# Nanobody edits at a cyanobacterial thioesterase domain

A proline, set in a loop just beyond the end of a helix, marked the site examined on the target, a putative thioesterase domain-containing protein from Cyanobacteriota. All structures and outcomes described here were computed, not measured.

Target sequence, possibly one domain of the protein: MTSDCTAVEQYLHEHIPISAAMAVTVSAIHPQVILSVPLQPNINHRQTGFGGSISTLAILSAWTFVHIQLQPLPKPYRIVIQDNSVEYLQPVTSDFEARCASPSPETWQRFLKILQRKGKSRIQLAAEVYAVDQLVGTFTGNYVALDIQKA

Starting nanobody (VHH): EVQLVESGGRLVRTGGSLRLSCAASGFTSSYYPIGWFRQAPGKEREVVAAITNGAGTTWHADFVKGRFTISRDNAKNTVYLQMNSLKPEDTAVYYCAASGYGGKVGREENYAYWGQGTQVTVSS

Modelled complex:
């Protein structure tokens, strides 16, 4: 089961190469998607966490959640982010991670039902960014999944 | 230790119903796709039904659609196969299996953990 985190990590690095440049690791995919980065390649000019890396890691955590859920399905789906908001709560001075909040089963089932029926569906997802145990950022994003063969 | 144990297989008459259980231990089965497979004597093993991880999207092979239903009880860490309108050609050993990342619900690809099987026999 820990080999699944390695396989997902490899997928991210191969298909989203910036994730490799950021040194993203997949720390967990169950019960929650957690993506982690070391501070060093993700610093700004003040030697704290770069805001772009913080937002990108949060974006990727929710993207990865949707990817893992949809990948087993027979039909291929494309997953894109439509918009997002990030709040940076304090400077980040250590390695950090994004933790994707799992949507309720009801919200997820509705998203899937619409996706399968109409070939396109939207879902809002949230994530929190932690440096060790300190909450340092919050994220919400609106994601769209598309049936590649219906689009 | 990762284990899948099937139960519930028995002799039933044509037209009858049966529910198979796949009890998982050593891992949380709702995190992974779970599939039911069957193998009749002298035939290749074939996928019958599958359920995805999480809340679960179900998939059923065409030869069982409308008759078999896969389901999951996360509290019991157990996956079920409800089999209705049974036919003699449904006679087989039924296996459950768990997939890792990369597997598809309708394909045997990447199903890494297998149970020992439970025999279903449908008499005419």
């Amino acid at each position: 089961m820990t080999s699944d985190c390695t396989a997902v990590e490899q997928y991210l690095h191969e298909h989203i190469p910036i994730s490799a440049a950021m040194a993203v690791t997949v720390s967990a995919i169950h019960p929650q998607v957690i993506l982690s980065v070391p501070l060093q390649p993700n610093i700004n000019h003040r030697q704290t966490g770069f805001g772009g890396s913080i937002s990108t890691l949060a974006i990727l955590s929710a993207w990865t959640f949707v990817h893992i859920q949809l990948q087993p399905l027979p039909k291929p789906y494309r997953i894109v982010i439509q918009d997002n908001s990030v709040e940076y709560l304090q400077p980040v001075t250590s390695d950090f991670e994004a933790r994707c909040a799992s949507p309720s089963p009801e919200t997820w089932q509705r998203f899937l039902k619409i996706l399968q029926r109409k070939g396109k569906s939207r879902i809002q997802l949230a994530a929190e960014v932690y440096a060790v145990d300190q909450l340092v950022g919050t994220f919400t994003g609106n994601y769209v999944a598309l049936d590649i063969q219906k689009a | 230790e990762v284990q899948l144990v099937e139960s519930g297989g028995r002799l039933v008459r044509t037209g009858g119903s049966l529910r198979l259980s796949c009890a998982a231990s050593g891992f949380t089965s709702s995190y992974y796709p779970i599939g039911w497979f069957r193998q009749a004597p002298g035939k290749e093993r074939e996928v019958v039904a599958a359920i995805t991880n999480g809340a679960g999207t179900t998939w059923h092979a065409d030869f069982v659609k409308g008759r078999f239903t896969i389901s999951r009880d996360n509290a019991k860490n157990t996956v079920y196969l409800q089999m209705n309108s049974l036919k003699p050609e449904d006679t087989a050993v039924y296996y459950c299996a768990a997939s890792g990342y990369g597997g598809k619900v309708g394909r045997e690809e990447n199903y890494a953990y297998w149970g020992q099987g439970t025999q279903v026999t449908v008499s005419s």

Numbering is sequential along each chain and follows no antibody scheme. Each mutant carried one edit to the template, meaning the best binder so far, and was compared with it.

## 1. Y101F

Y101F, in CDR3, was predicted to diminish binding. The tyrosine had rested against target D4, A7, V8, H67 and Q71, hydrogen-bonding to H67 and, through its backbone, to D4. The mutant could not be placed reliably, so a role for the missing hydroxyl could only be inferred.

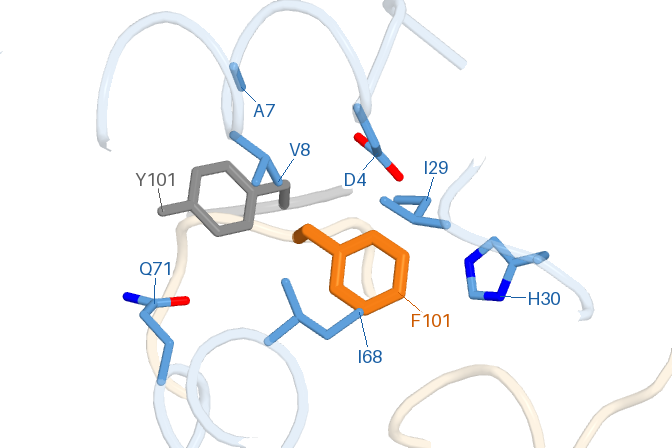
Y101F near target D4, A7, V8, I68 and Q71, with the old side chain gray, the new one orange and target residues blue. The close-ups each come from a single predicted structure, whose polar contacts are dashed; the discussion ignores those that don't recur across predictions.

## 2. Y31P

With Y31P, in CDR1, the modelled interface improved, and this mutant became the template. The tyrosine had contacted target H30 and P31, with a backbone hydrogen bond to H30. Proline instead met target I29 and I68, plausible partners for its small nonpolar ring. In CDR2, binder T52 gained a hydrogen bond to target Q69, and binder A55 reached target Q69 and W108.

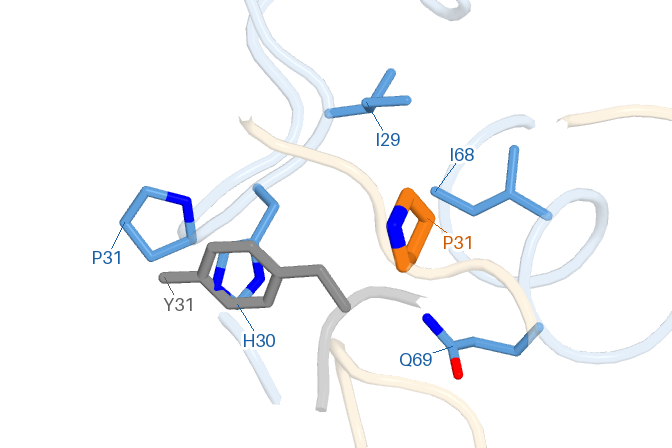
Y31P beside target I29, H30, P31, I68 and Q69.

## 3. P31S

P31S left the nanobody far less likely to bind, by the model. Proline's contacts with target I29 and I68 gave way to an uncertain binding mode. Serine probably offered too little nonpolar surface and too little restraint on CDR1.

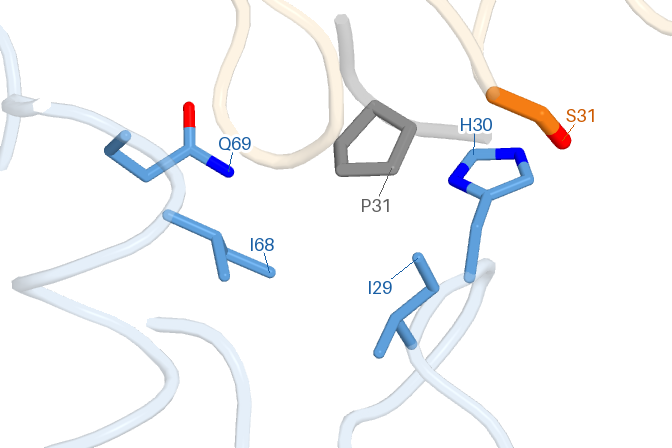
P31S laid onto the template's pose, with target I29, H30, I68 and Q69.

## 4. V105G

The CDR3 edit V105G was predicted to be strongly deleterious. Valine had lain against target P72 and P74, sharing a backbone-to-backbone hydrogen bond with P72. No dependable pose emerged with glycine, which presumably removed the packing and loosened that backbone.

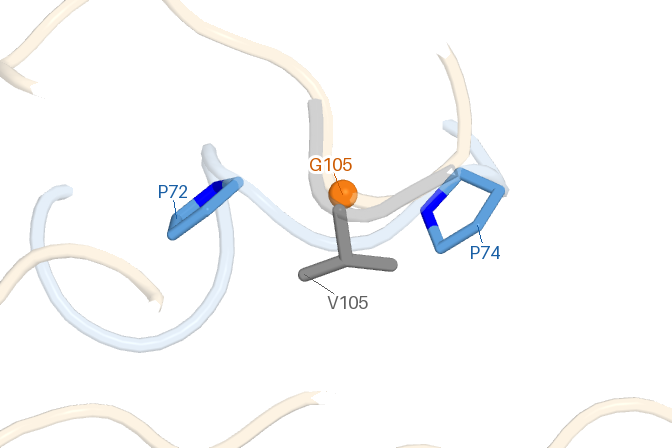
V105G with target P72 and P74.

## 5. Y101I

Y101I underperformed by a wide margin in silico. The tyrosine had touched target D4, A7, V8, Y11 and H67, whereas the mutant's placement was unresolved. Shorter and lacking a hydroxyl, isoleucine could not replace the hydrogen bond to H67 and probably could not span the same helical surface.

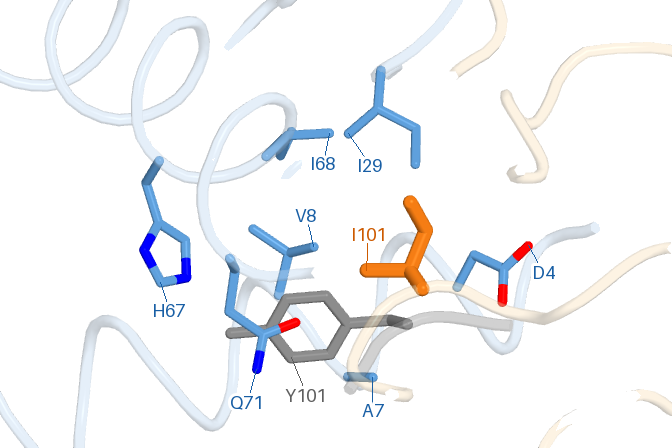
Y101I among target D4, A7, V8, H67 and Q71.

## 6. G102M

The modelled interface deteriorated with G102M, in CDR3. Glycine's backbone hydrogen bond to target Q71 was exchanged for methionine contacts with target V8 and I68. Binder Y101 also lost its bond to target D4 and its contact with A7, suggesting that the added bulk displaced the loop.

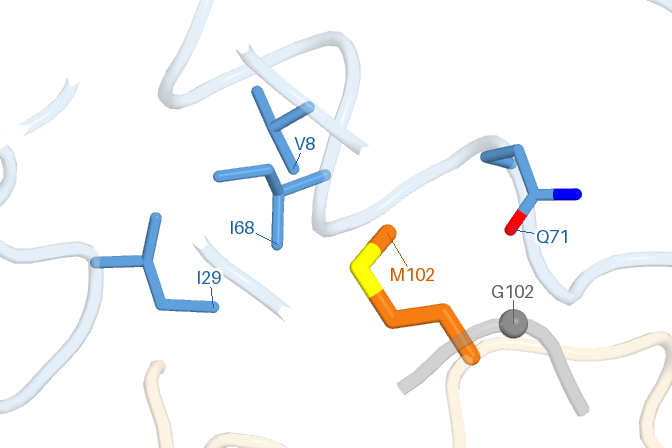
G102M with target V8, I29, I68 and Q71, the old binder laid onto the new pose.

## 7. V105W

V105W was predicted to diminish binding sharply. Valine had fitted against target P72 and P74, but the tryptophan mutant found no convincing orientation. Together with V105G, this implied that these prolines suited a side chain of moderate size.

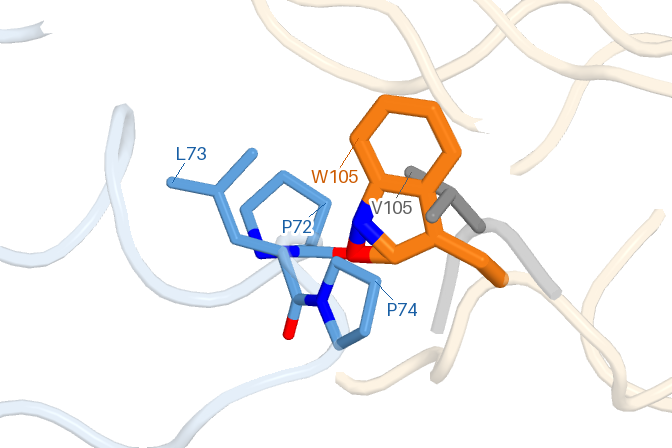
V105W beside target P72, L73 and P74.

## 8. G106D

G106D, in CDR3, was predicted to boost binding greatly and was carried forward. Glycine had made no lasting target contact, while aspartate touched target P74, and binder Y32 came against target I68. No salt bridge appeared, so the large gain may have reflected a better-ordered loop more than the added charge.

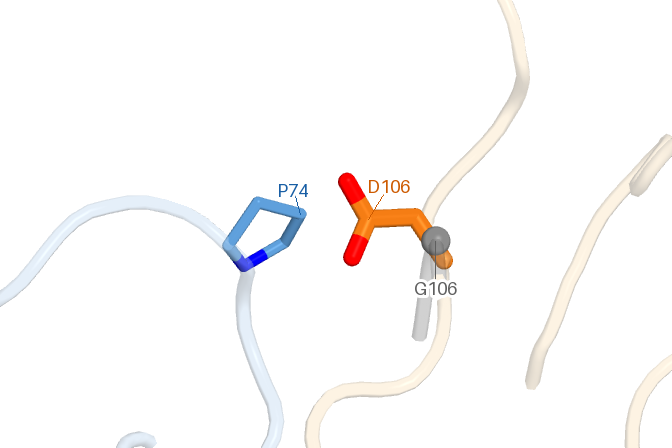
G106D next to target P74.

## 9. Y101F

Repeated on the updated template, Y101F underperformed in silico. Phenylalanine sat against target D4, V8, I29 and I68 without tyrosine's hydrogen bonds to D4 and H67. Binder T52 and N53 also lost their bonds to target Q69. The hydroxyl therefore seemed to orient the ring, and perhaps the whole nanobody.

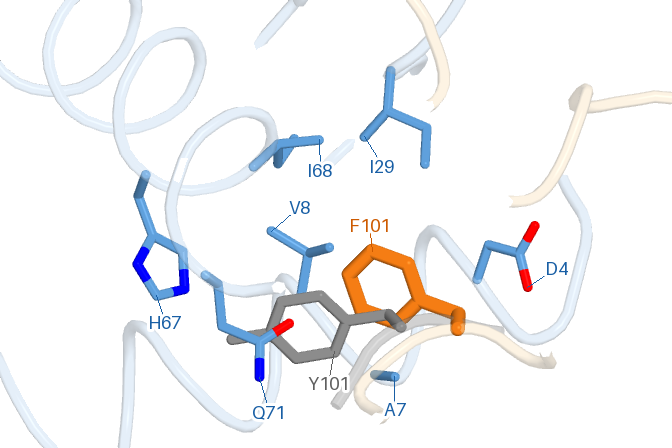
Y101F among target D4, V8, I29, H67 and I68.

## 10. G103Y

G103Y, in CDR3, was predicted to be neutral and was not kept. Glycine and tyrosine alike only grazed target Q71 and P72, although binder Y101 gained contact with target I68. There was apparently room for a ring but little for it to engage.

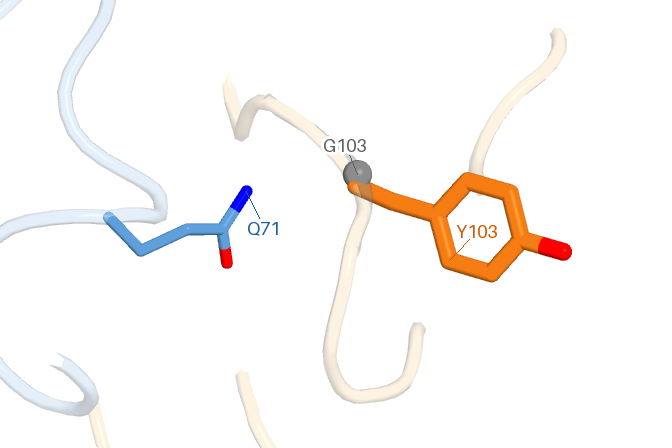
G103Y near target Q71.

## 11. G102Y

By the model, the G102Y mutant was less likely to bind. Its ring met target I68, Q71 and P72, but glycine's backbone bond to Q71 disappeared. So did those from binder N53 to target Q69 and from binder Y101 to target D4. As with methionine, extra packing seemed a poor exchange for backbone hydrogen bonds.

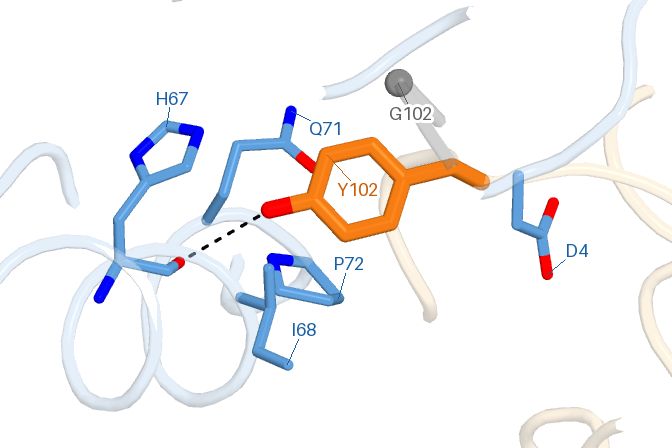
G102Y with target D4, H67, I68, Q71 and P72.

## 12. S99M

S99M, near the start of CDR3, outperformed the template in silico and replaced it. Neither side chain engaged the target consistently, but binder G103 gained a backbone hydrogen bond to target Q71. The effect was probably indirect, acting through the shape of the loop.

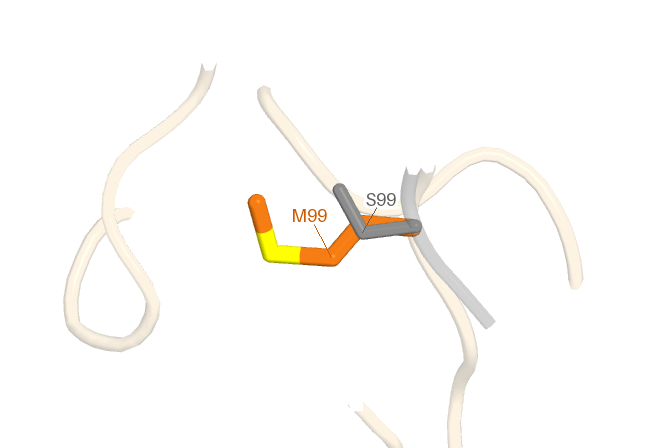
S99M, with no target residue close enough to be drawn.

## 13. G102Q

G102Q made the modelled interface deteriorate severely. Glutamine hydrogen-bonded to target Q71 in place of glycine's backbone, but binder T52 and N53 lost their bonds to target Q69, and binder Y101 its bond to target D4. A new bond from binder T58 to target Q116 suggested that the nanobody had shifted to accommodate the side chain.

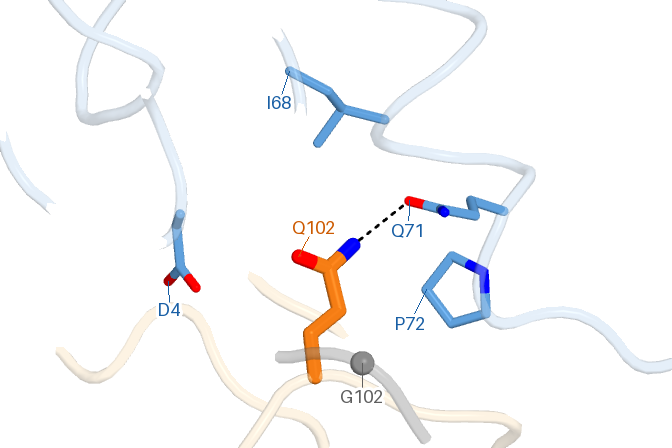
G102Q with target D4, I68, Q71 and P72, the old binder laid onto the new pose.

## 14. G102E

G102E was predicted to be deleterious. Glutamate merely brushed target S3, D4 and A7 and lacked glycine's bond to Q71. Binder T52 and N53 again released target Q69, although binder A55 gained a bond to it. Since nonpolar, aromatic, polar and acidic replacements had all underperformed, the likely problem was side-chain bulk or lost backbone freedom.

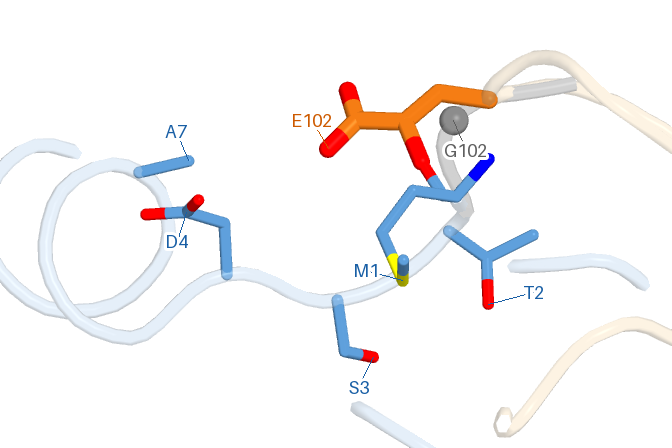
G102E with target S3, D4 and A7, the old binder laid onto the new pose.

## 15. P31Y

The reversion P31Y made binding far less likely, by the model. Tyrosine returned to target H30 and P31, giving up proline's contact with target I29, and binder Y101 parted from target Y11. Like P31S, this pointed to a preference for a compact, rigid residue here.

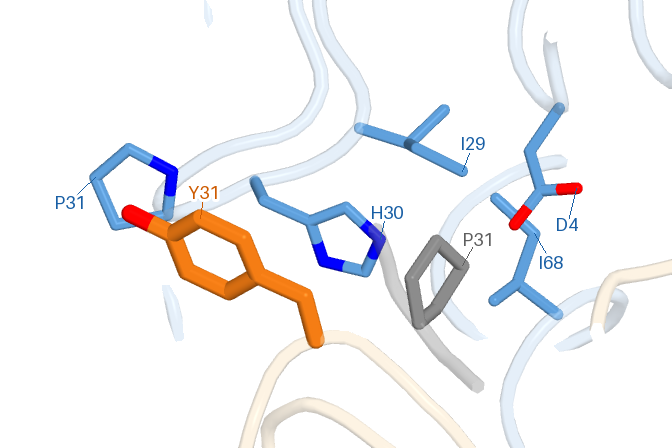
P31Y near target D4, I29, H30, P31 and I68.

## 16. S30I

S30I, in CDR1, left predicted binding essentially unchanged, and the template stood. Serine had touched target D4, whereas isoleucine only skimmed target H30. Neither side chain appeared to contribute much.

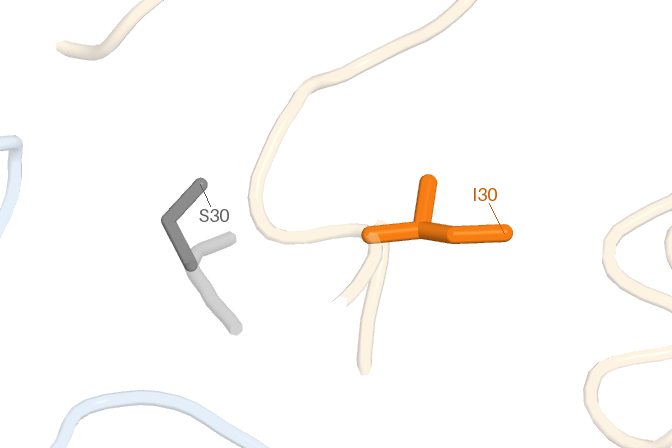
S30I, with the old binder laid onto the new pose and no target residue near enough to draw.

## 17. P33A

P33A, in CDR1, was predicted to be beneficial and was retained. Proline had contacted target P72, while alanine had no steady partner. Binder Y32 gained a hydrogen bond to target Q71 as binder G102 lost its own. Removing the proline may have freed the neighboring tyrosine to reposition.

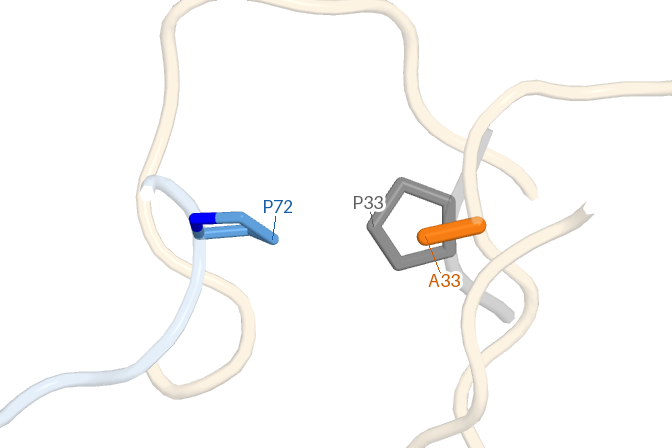
P33A beside target P72.

## What the predictions favored

The best design combined Y31P, P33A, S99M and G106D, and it far outperformed the starting nanobody in silico.

Its sequence: EVQLVESGGRLVRTGGSLRLSCAASGFTSSPYAIGWFRQAPGKEREVVAAITNGAGTTWHADFVKGRFTISRDNAKNTVYLQMNSLKPEDTAVYYCAAMGYGGKVDREENYAYWGQGTQVTVSS

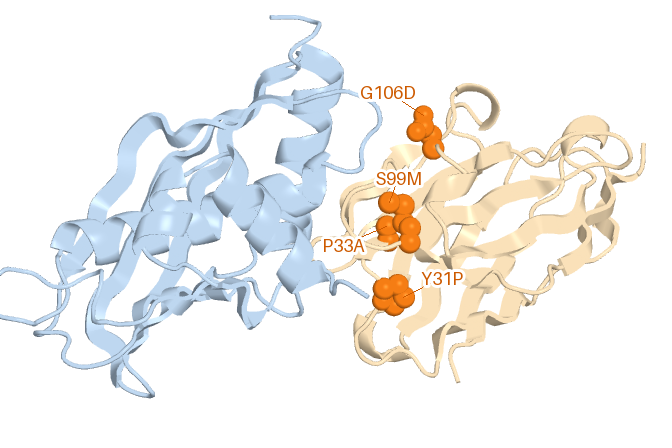
The final complex, with the target pale blue, the binder pale orange and side chains that differ from the start as orange spheres.

CDR3 carried much of the modelled interface. Binder Y101 bridged the target helices bearing D4 and H67, while binder G103, K104, V105 and D106 followed the target from Q71 to P74. Binder Y32, in CDR1, engaged target I68, Q71 and P72. In CDR2, binder T52, N53 and T57 hydrogen-bonded to target Q69, and binder A55, T57 and W59 covered nonpolar target residues including F65, L73 and W108. Binder Y32, K104 and CDR2 were never edited, so their importance was inferred from contacts alone.

On the binder, the predictions favored a hydroxyl-bearing aromatic ring at 101, glycine at 102, a compact nonpolar valine at 105 and aspartate over glycine at 106. They also favored proline at 31, alanine at 33 and methionine at 99, which had no steady target contact in the final model and probably shaped the loops. Positions 30 and 103 each tolerated the one larger residue tried. The changes to avoid, by the model, were removing the hydroxyl at 101, adding bulk at 102, making 105 much smaller or larger, and exchanging proline at 31 for serine or tyrosine.